The target was a regulatory protein from Bacteroidota, or possibly one domain of it: MNYRIKEVCRRKGLMMKDLAEKLGMTEVGLSKSLNGNPTVSRLEEIAKVLDVDFMELFEREDGTITCPNCGKKFKMMD

The starting binder was an antibody Fv: VH: QVQLVQSGAEVKKPGSSVKVSCKASGGSSSNVFIGWVRQAPGQGLEWMGVILLFAGITDYPQRFQGRVTITADESTATAYMELRSLRSDDTAVYYCARNSGYGYYPTPFPYWGQGTLVTVSS VL: DIQMTQSPSSLSASVGDRVTITCRASDMISNYLNWYQHKPGEAPKLLIYSASTLYTGVPSRFSGSGSGTDFTLTINNLQPEDFATYYCQQDLSSLTSFGGGTKVEIK

Co-folded model of the target and the binder:
């Protein structure tokens, strides 16, 4: 589960090695953790270090929203 | 309008396992966390762990690591908590609880299931 | 793990009283503290989150204060429906924990 973490690092001007150092891990150790099943608390720690919302760590393919009055789903428009 | 409906009460023998379900309905957010809390007779609330519903990622306190498995079926918005190797002191009411779903935060829990009594007796 | 210590473990009070319940964290948790009310046969109810923010629909006679390690729940003008057990919860992260509870009983 590291799909967006590398993208977020790049956007924040950080290398994966910088993130690993801040977490007290090796870069290889971080990569292995992210390719496995990281815990919620590990991902919370990563989000705090990167200064992003937790949900930014995940890919979001579905841009739909639910109408609160009628229950219909609409594609989110910018 | 968020509702959490849990499976019914269970009577179990020591050494067996129990799997309690929690179906979430209502709400409109993809950042739903389902947490599990139990209360044994005469005791306080005890945290058991959490799942992020859409991603299936979990976290457990160390005391339950290895004995509890929390899973989810995103298509039905249902979480499951399985407790293995039951002992008599696992007799408790088991609650599921849900975060608000707006913004990021696995807690606090404004929404709770009705509770499921699990009795473990010889 | 961050341990939460509530005191007192129980108290007796009358309708109309002001009661105060305290909660202490073993480490700094800023304002990441929630309060719940729990009555027998019912699910817990969220009262206060972020130490002092009242949850929607909670009567204003409930209030929370504190930050860091020491927190207080105050109930002014205690009502018959307020006799319950109250729990604090630290939620600095998903590795959350509850206090031991404070039972508020009719005197």
């Amino acid at each position: 589960m590291n799909y967006r973490i590398k993208e977020v690092c790049r956007r924040k001007g950080l290398m994966m090695k910088d993130l690993a150092e801040k977490l007290g891990m090796t870069e290889v150790g971080l990569s292995k953790s992210l390719n496995g099943n990281p815990t919620v608390s590990r991902l919370e720690e990563i989000a705090k270090v990167l200064d992003v919302d937790f949900m930014e760590l995940f890919e979001r393919e579905d841009g739909t929203i639910t109408c609160p009055n009628c229950g219909k789903k609409f594609k989110m428009m910018d | 309008q968020v509702q959490l409906v849990q499976s019914g009460a269970e009577v179990k023998k020591p050494g067996s396992s129990v799997k309690v379900s929690c179906k979430a309905s209502g709400g409109s957010s993809s950042n739903v966390f389902i947490g599990w809390v139990r209360q044994a007779p005469g005791q306080g609330l005890e945290w058991m762990g959490v799942i992020l519903l859409f991603a299936g990622i979990t976290d457990y306190p160390q005391r339950f690591q290895g004995r509890v498995t929390i899973t989810a079926d995103e298509s039905t918005a249902t979480a499951y908590m399985e407790l293995r190797s039951l002992r008599s002191d696992d007799t408790a009411v088991y609650y599921c609880a849900r975060n608000s779903g707006y913004g990021y935060y696995p807690t606090p829990f404004p929404y709770w299931g009705q509770g499921t009594l699990v009795t473990v007796s010889s | 793990d961050i341990q939460m210590t509530q005191s007192p473990s129980s108290l007796s009070a009358s309708v109309g009283d002001r009661v105060t319940i305290t909660c202490r964290a073993s480490d700094m948790i800023s304002n990441y503290l929630n309060w719940y009310q729990h009555k027998p046969g019912e699910a817990p109810k969220l009262l206060i989150y972020s130490a002092s923010t009242l949850y929607t629909g909670v009567p204003s006679r409930f209030s929370g204060s504190g930050s860091g390690t020491d927190f207080t729940l105050t109930i002014n003008n205690l009502q018959p429906e307020d006799f319950a057990t109250y729990y604090c919860q630290q939620d600095l992260s998903s590795l959350t924990s509850f206090g031991g509870g404070t039972k508020v009983e009719i005197k």

The site included helical target residues V40, S41, E44, F54 and M55, plus F58 in a loop, a largely hydrophobic surface with some polar groups. Below, HC and LC mark the binder's heavy and light chains, each numbered sequentially rather than by an antibody scheme. Every structure and every statement about binding here came from computation, not from experiment.

Trial 1, HC D59H+Y104I, ranked worse than the starting design. HC D59, in CDR-H2, had lain against target T39, V40 and S41, hydrogen bonding to both the backbone and side chain of S41. HC Y104, in CDR-H3, had covered target F54 and M55. The variant could not be placed reliably, so its contacts were unknown. Histidine may have been a poor substitute for a compact carboxylate that could accept two hydrogen bonds, but either replacement could have been responsible.

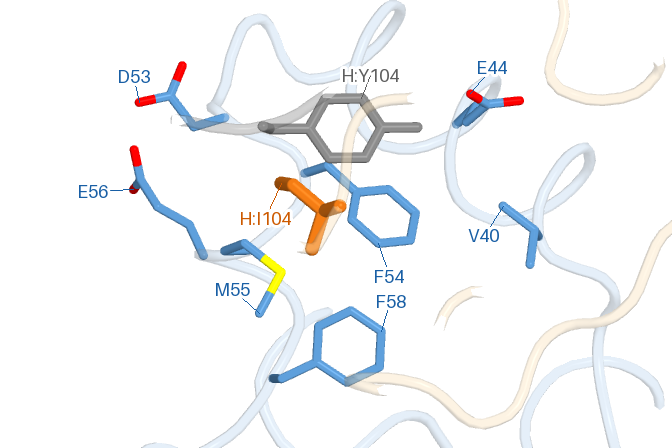
HC Y104I laid onto the earlier pose near target F54 and M55, with the old side chain gray, the new one orange and target residues blue. Each close-up shows one of several predicted models, with close polar atoms joined by dashes; only those that persist from model to model count as bonds in the text.

In trial 2, HC L52Y+A55P lowered predicted affinity. Both positions lay in CDR-H2, where HC L52 had nestled against target F54 and F58, and HC A55 had just grazed F58. No dependable binding geometry emerged for the pair. Tyrosine may have been too bulky for the leucine's space, or proline may have strained the loop.

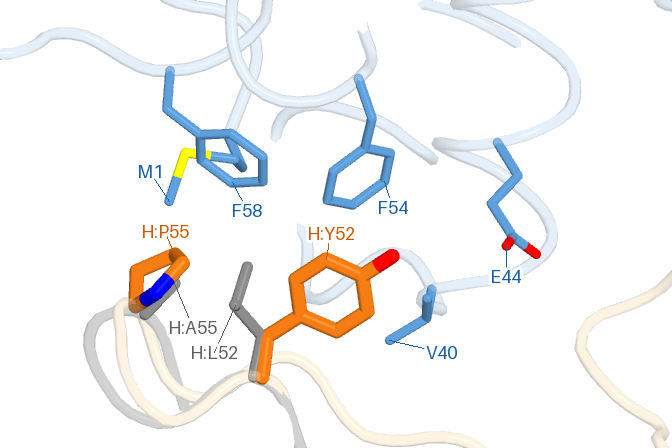
HC L52Y+A55P overlaid on the earlier pose, with target V40, F54 and F58.

Trial 3 combined HC Y104F + LC S93Q and was predicted to be harmful. The first replacement removed only the hydroxyl from the ring that had met target F54 and M55. The second lengthened a CDR-L3 side chain that had been in marginal contact with target E44. The modelled complex was too uncertain to show which change mattered.

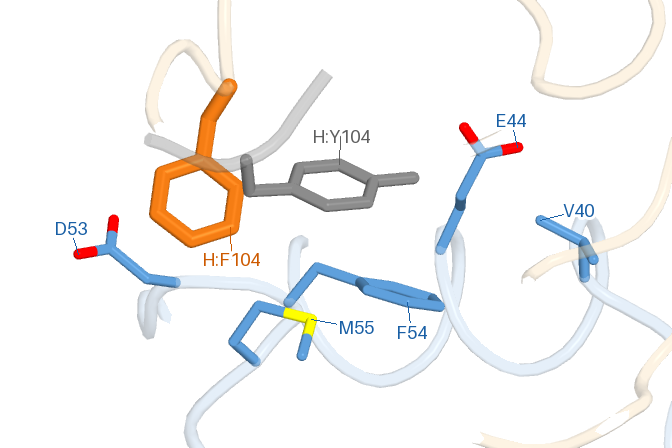
HC Y104F superimposed on the earlier pose, beside target D53, F54 and M55.

Trial 4, HC Y104S + LC S94A, was expected to enhance affinity. HC S104 gave up the tyrosine's packing on target F54 and M55 and made no stable contact. LC S94 had touched target V40 and hydrogen bonded to the S41 backbone and to E44, whereas LC A94 kept only the bond from its own backbone to E44. LC L95 also lost its contact with target S41.

In exchange, HC Y105 now rested against target E44 and F54 and hydrogen bonded to E44. The smaller side chains plausibly made room for this tyrosine, although neither replacement could be credited alone. Both were carried forward in the new running best.

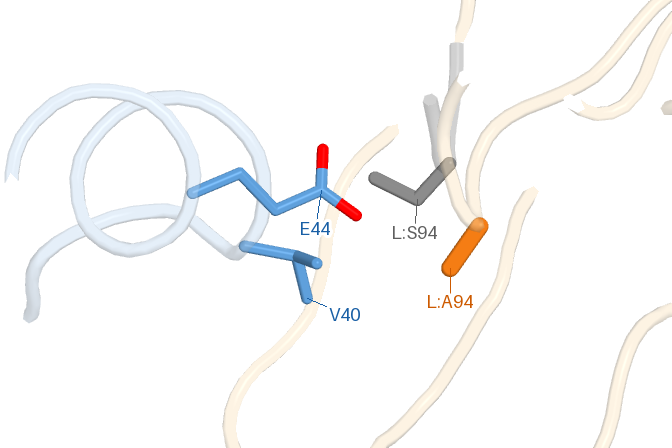
LC S94A near target V40 and E44, with the old binder laid onto the new pose.

With HC Y102F + LC D91N in trial 5, predicted affinity rose. One replacement removed a hydroxyl in CDR-H3 and the other a negative charge in CDR-L3. Neither position held a consistent target contact before or after, and a salt bridge between framework residue HC E74 and target K72 disappeared. The contacts therefore did not explain the gain. Both replacements joined the running best.

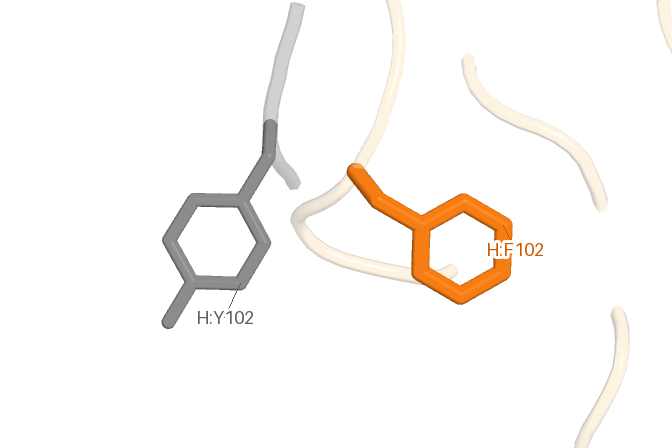
HC Y102F, with no target residue near enough to be drawn.

Trial 6, HC V50F+Y105H, ranked far worse than the running best. HC V50, in CDR-H2, had only brushed target V40, while HC Y105 had supplied packing on target E44 and F54 and a hydrogen bond to E44. The variant had no trustworthy placement. Phenylalanine could have crowded the CDR-H2 surface, and the smaller, more polar histidine could have filled the tyrosine's space poorly, but their effects were not separated.

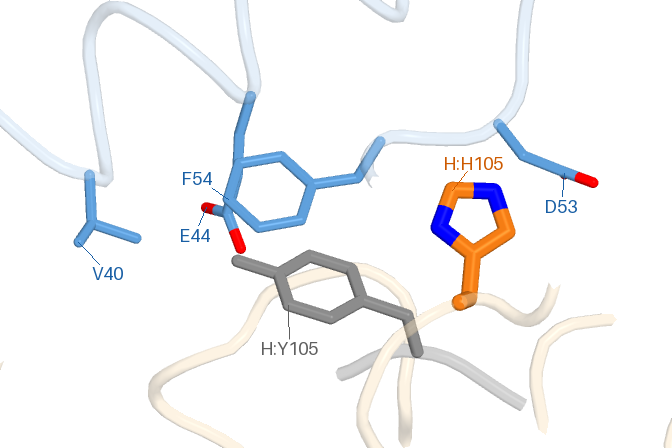
HC Y105H with target V40, E44, D53 and F54.

For HC Y105M alone, in trial 7, predicted affinity was lower. Methionine kept no lasting contact with the target, so the packing on target E44 and F54 went along with the hydrogen bond. Hydrophobicity alone seemed insufficient here, perhaps because a flexible chain could not reproduce the broad, rigid face of a ring.

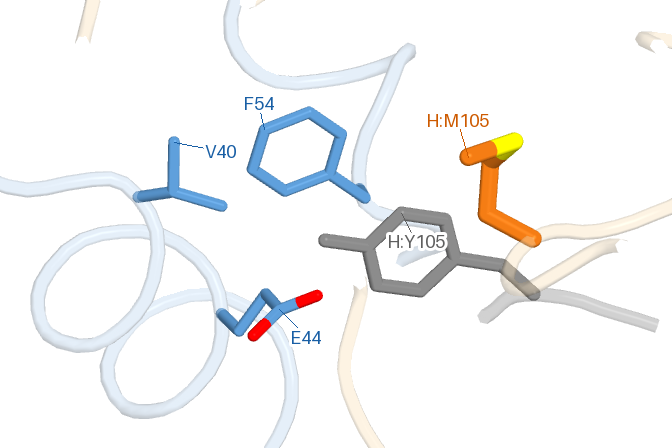
HC Y105M beside target V40, E44 and F54.

Trial 8 introduced HC N31V in CDR-H1, which was predicted to be helpful. The asparagine had leaned on target M55, whereas valine met target I65 and M76. A small, branched, nonpolar side chain probably suited those hydrophobic partners, and it avoided the cost of burying an amide without a hydrogen bond to the target. As the only change, this replacement could be credited with the gain, and it entered the running best.

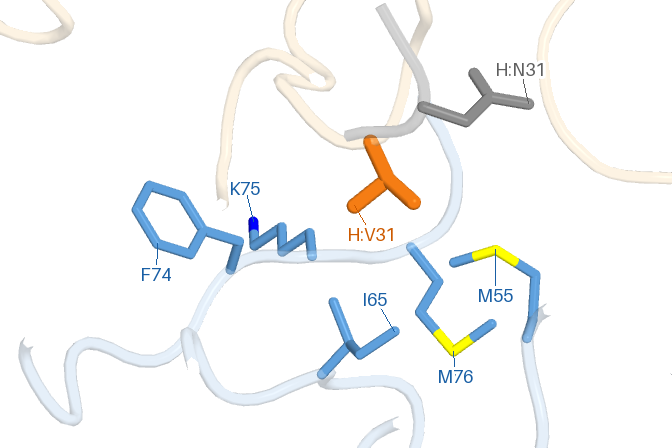
HC N31V among target M55, I65, F74 and M76.

Predicted affinity fell sharply in trial 9, with HC A55Y+D59F. In the running best, HC A55 by now sat against target P68, and its backbone hydrogen bonded to target N69. HC D59 touched target T39 and V40 and still made both bonds to S41. The variant could not be positioned with confidence. A phenylalanine side chain could not have made the aspartate's bonds, and tyrosine may have been too large beside target P68, so either or both could have contributed.

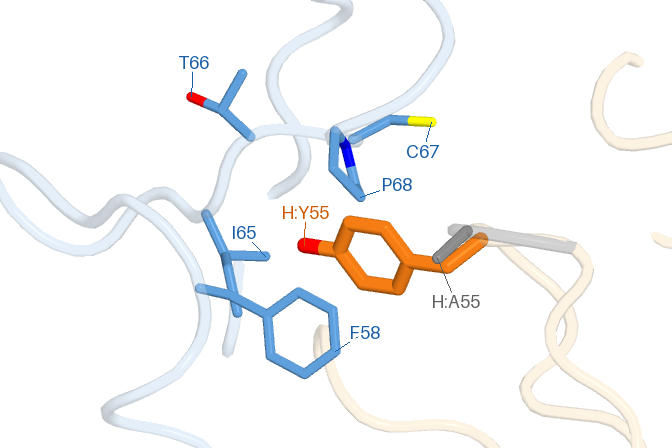
HC A55Y laid onto the earlier pose, near target F58, C67 and P68.

Trial 10, HC T58A, was expected to reduce affinity greatly. This CDR-H2 threonine had formed a backbone-to-backbone hydrogen bond with target V40. Alanine lost the bond and only skimmed target T39 and V40, while HC V31 lost contact with target M76. Since alanine had the same backbone groups to offer, the effect was probably indirect: the beta-branched threonine may have held its strand in the shape needed for pairing.

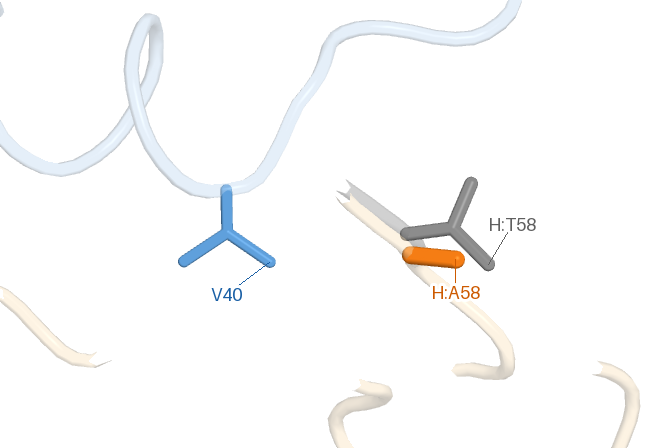
HC T58A next to target V40.

Trial 11 restored two starting residues with HC V31N+F102Y, and it ranked worse. HC residue 31 left target I65 and M76 and returned to M55. HC F102, which by this stage lay against target M55, became a tyrosine with only a glancing contact to target D78. The result agreed with trial 8 and suggested a preference for nonpolar groups in this region, though it did not isolate the contribution of HC residue 102.

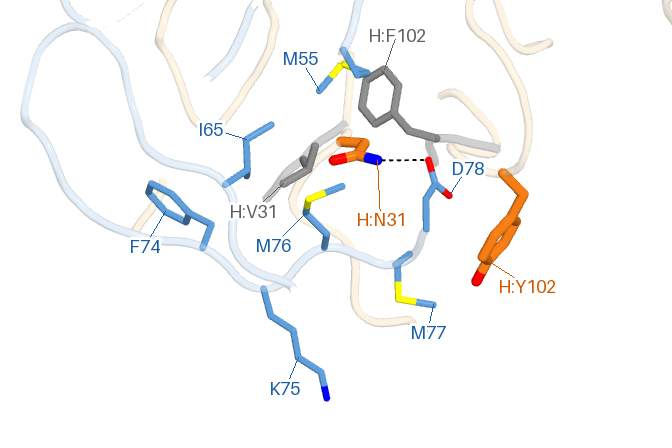
HC V31N+F102Y with target M55, I65, M76 and D78.

HC Y105F, in trial 12, was predicted to be harmless, ranking about level with the running best. Phenylalanine preserved the packing on target E44 and F54 but lacked the hydrogen bond to E44. Set beside the methionine result, this suggested that the aromatic ring did most of the work and the hydroxyl was dispensable. With no gain, the running best kept its tyrosine.

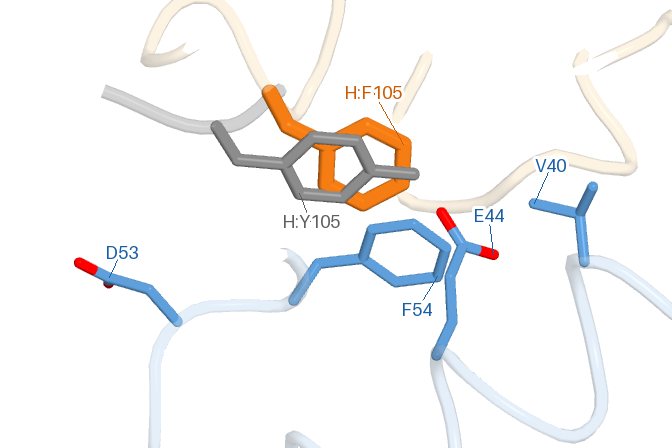
HC Y105F alongside target V40, E44, D53 and F54.

In trial 13, LC S93I was predicted to be strongly harmful. Serine had scarcely reached target E44, while isoleucine pressed against it, so closer contact did not mean a better interface. A bulky nonpolar group may have shielded the carboxylate from water without offering it a polar partner. The glutamine in trial 3 was also larger than serine, although that trial included a second replacement.

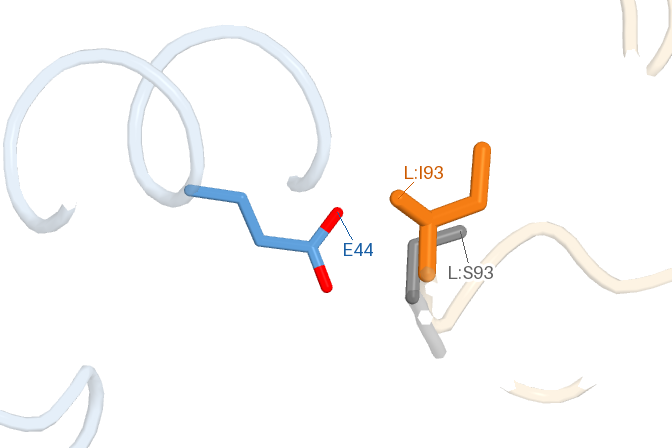
LC S93I next to target E44.

Trial 14, HC F54G, left predicted affinity much lower. This CDR-H2 phenylalanine had spanned target F58, I65, T66, C67 and F74, whereas glycine retained only faint contact with C67 and F74. Removing the ring probably left a broad, mostly hydrophobic patch uncovered, and glycine may also have loosened the loop.

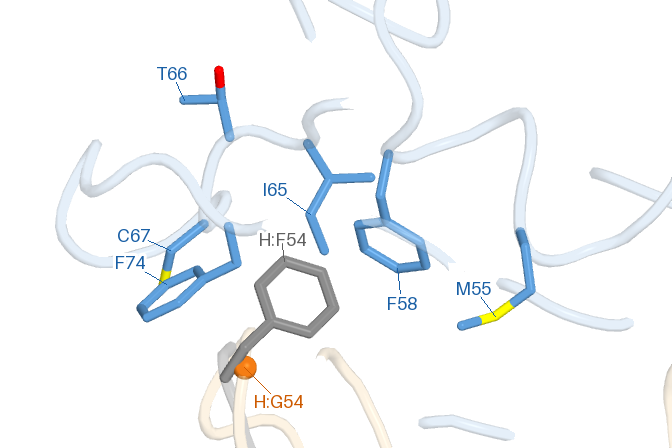
HC F54G among target F58, I65, T66, C67 and F74.

HC I57R+T58W, in trial 15, ranked far worse. HC I57 had fitted against target T39, V40, L43 and F58, next to the backbone bond between HC T58 and target V40. No reliable arrangement was found for the variant. Arginine would have brought a charge to a mostly nonpolar surface, and tryptophan, like the earlier alanine, lacked threonine's beta branch. Either could have accounted for the loss.

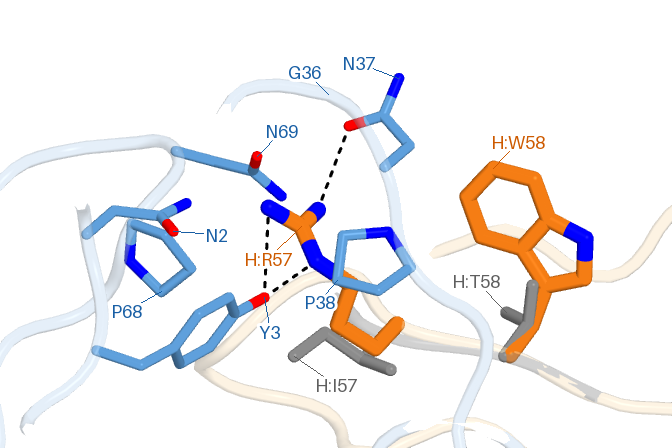
HC I57R+T58W overlaid on the earlier pose, with target N37, P38, P68 and N69.

The best design overall was the one from trial 8, carrying HC N31V+Y102F+Y104S and LC D91N+S94A: VH: QVQLVQSGAEVKKPGSSVKVSCKASGGSSSVVFIGWVRQAPGQGLEWMGVILLFAGITDYPQRFQGRVTITADESTATAYMELRSLRSDDTAVYYCARNSGFGSYPTPFPYWGQGTLVTVSS VL: DIQMTQSPSSLSASVGDRVTITCRASDMISNYLNWYQHKPGEAPKLLIYSASTLYTGVPSRFSGSGSGTDFTLTINNLQPEDFATYYCQQNLSALTSFGGGTKVEIK

It ranked far better than the start, although its predicted interface was only moderately confident. Its CDR-H1 also engaged the target's C-terminal stretch. HC S29 hydrogen bonded to the backbone of target K75 and M76 and, through its own backbone, to D78, while HC S30 and framework residue HC E74 lay against target F74.

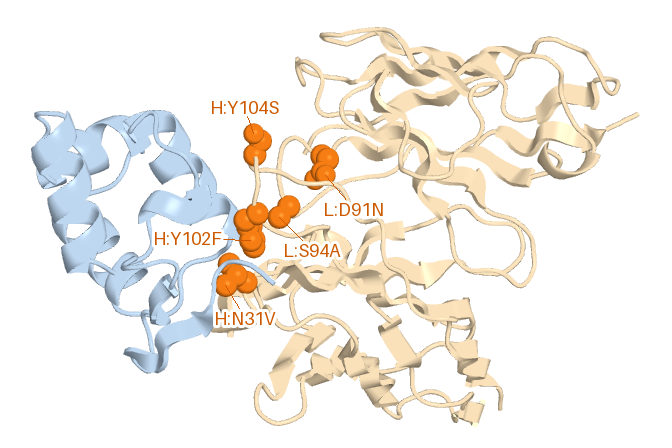
The whole final complex, with the target pale blue, the binder pale orange and side chains that differ from the start as orange spheres.

Overall, the predictions favored a hydrophobic core built on CDR-H2: an aromatic ring at HC 54 over target F58, I65 and F74, with aliphatic side chains at HC 52 and 57, and HC F33 from CDR-H1 against target V40 and F54. They favored threonine at HC 58 for backbone pairing with target V40, and aspartate at HC 59 facing target S41, though the evidence for HC 52, 57 and 59 came only from paired replacements and HC 33 was never varied. Around that core, they preferred valine at HC 31 for target I65 and M76, tyrosine or phenylalanine at HC 105 for target E44 and F54, and small residues at HC 104 and LC 94 taken together. They disfavored removing the rings at HC 54 or 105, placing a bulky hydrophobe at LC 93 beside target E44, and every tested combination that put larger side chains into CDR-H2.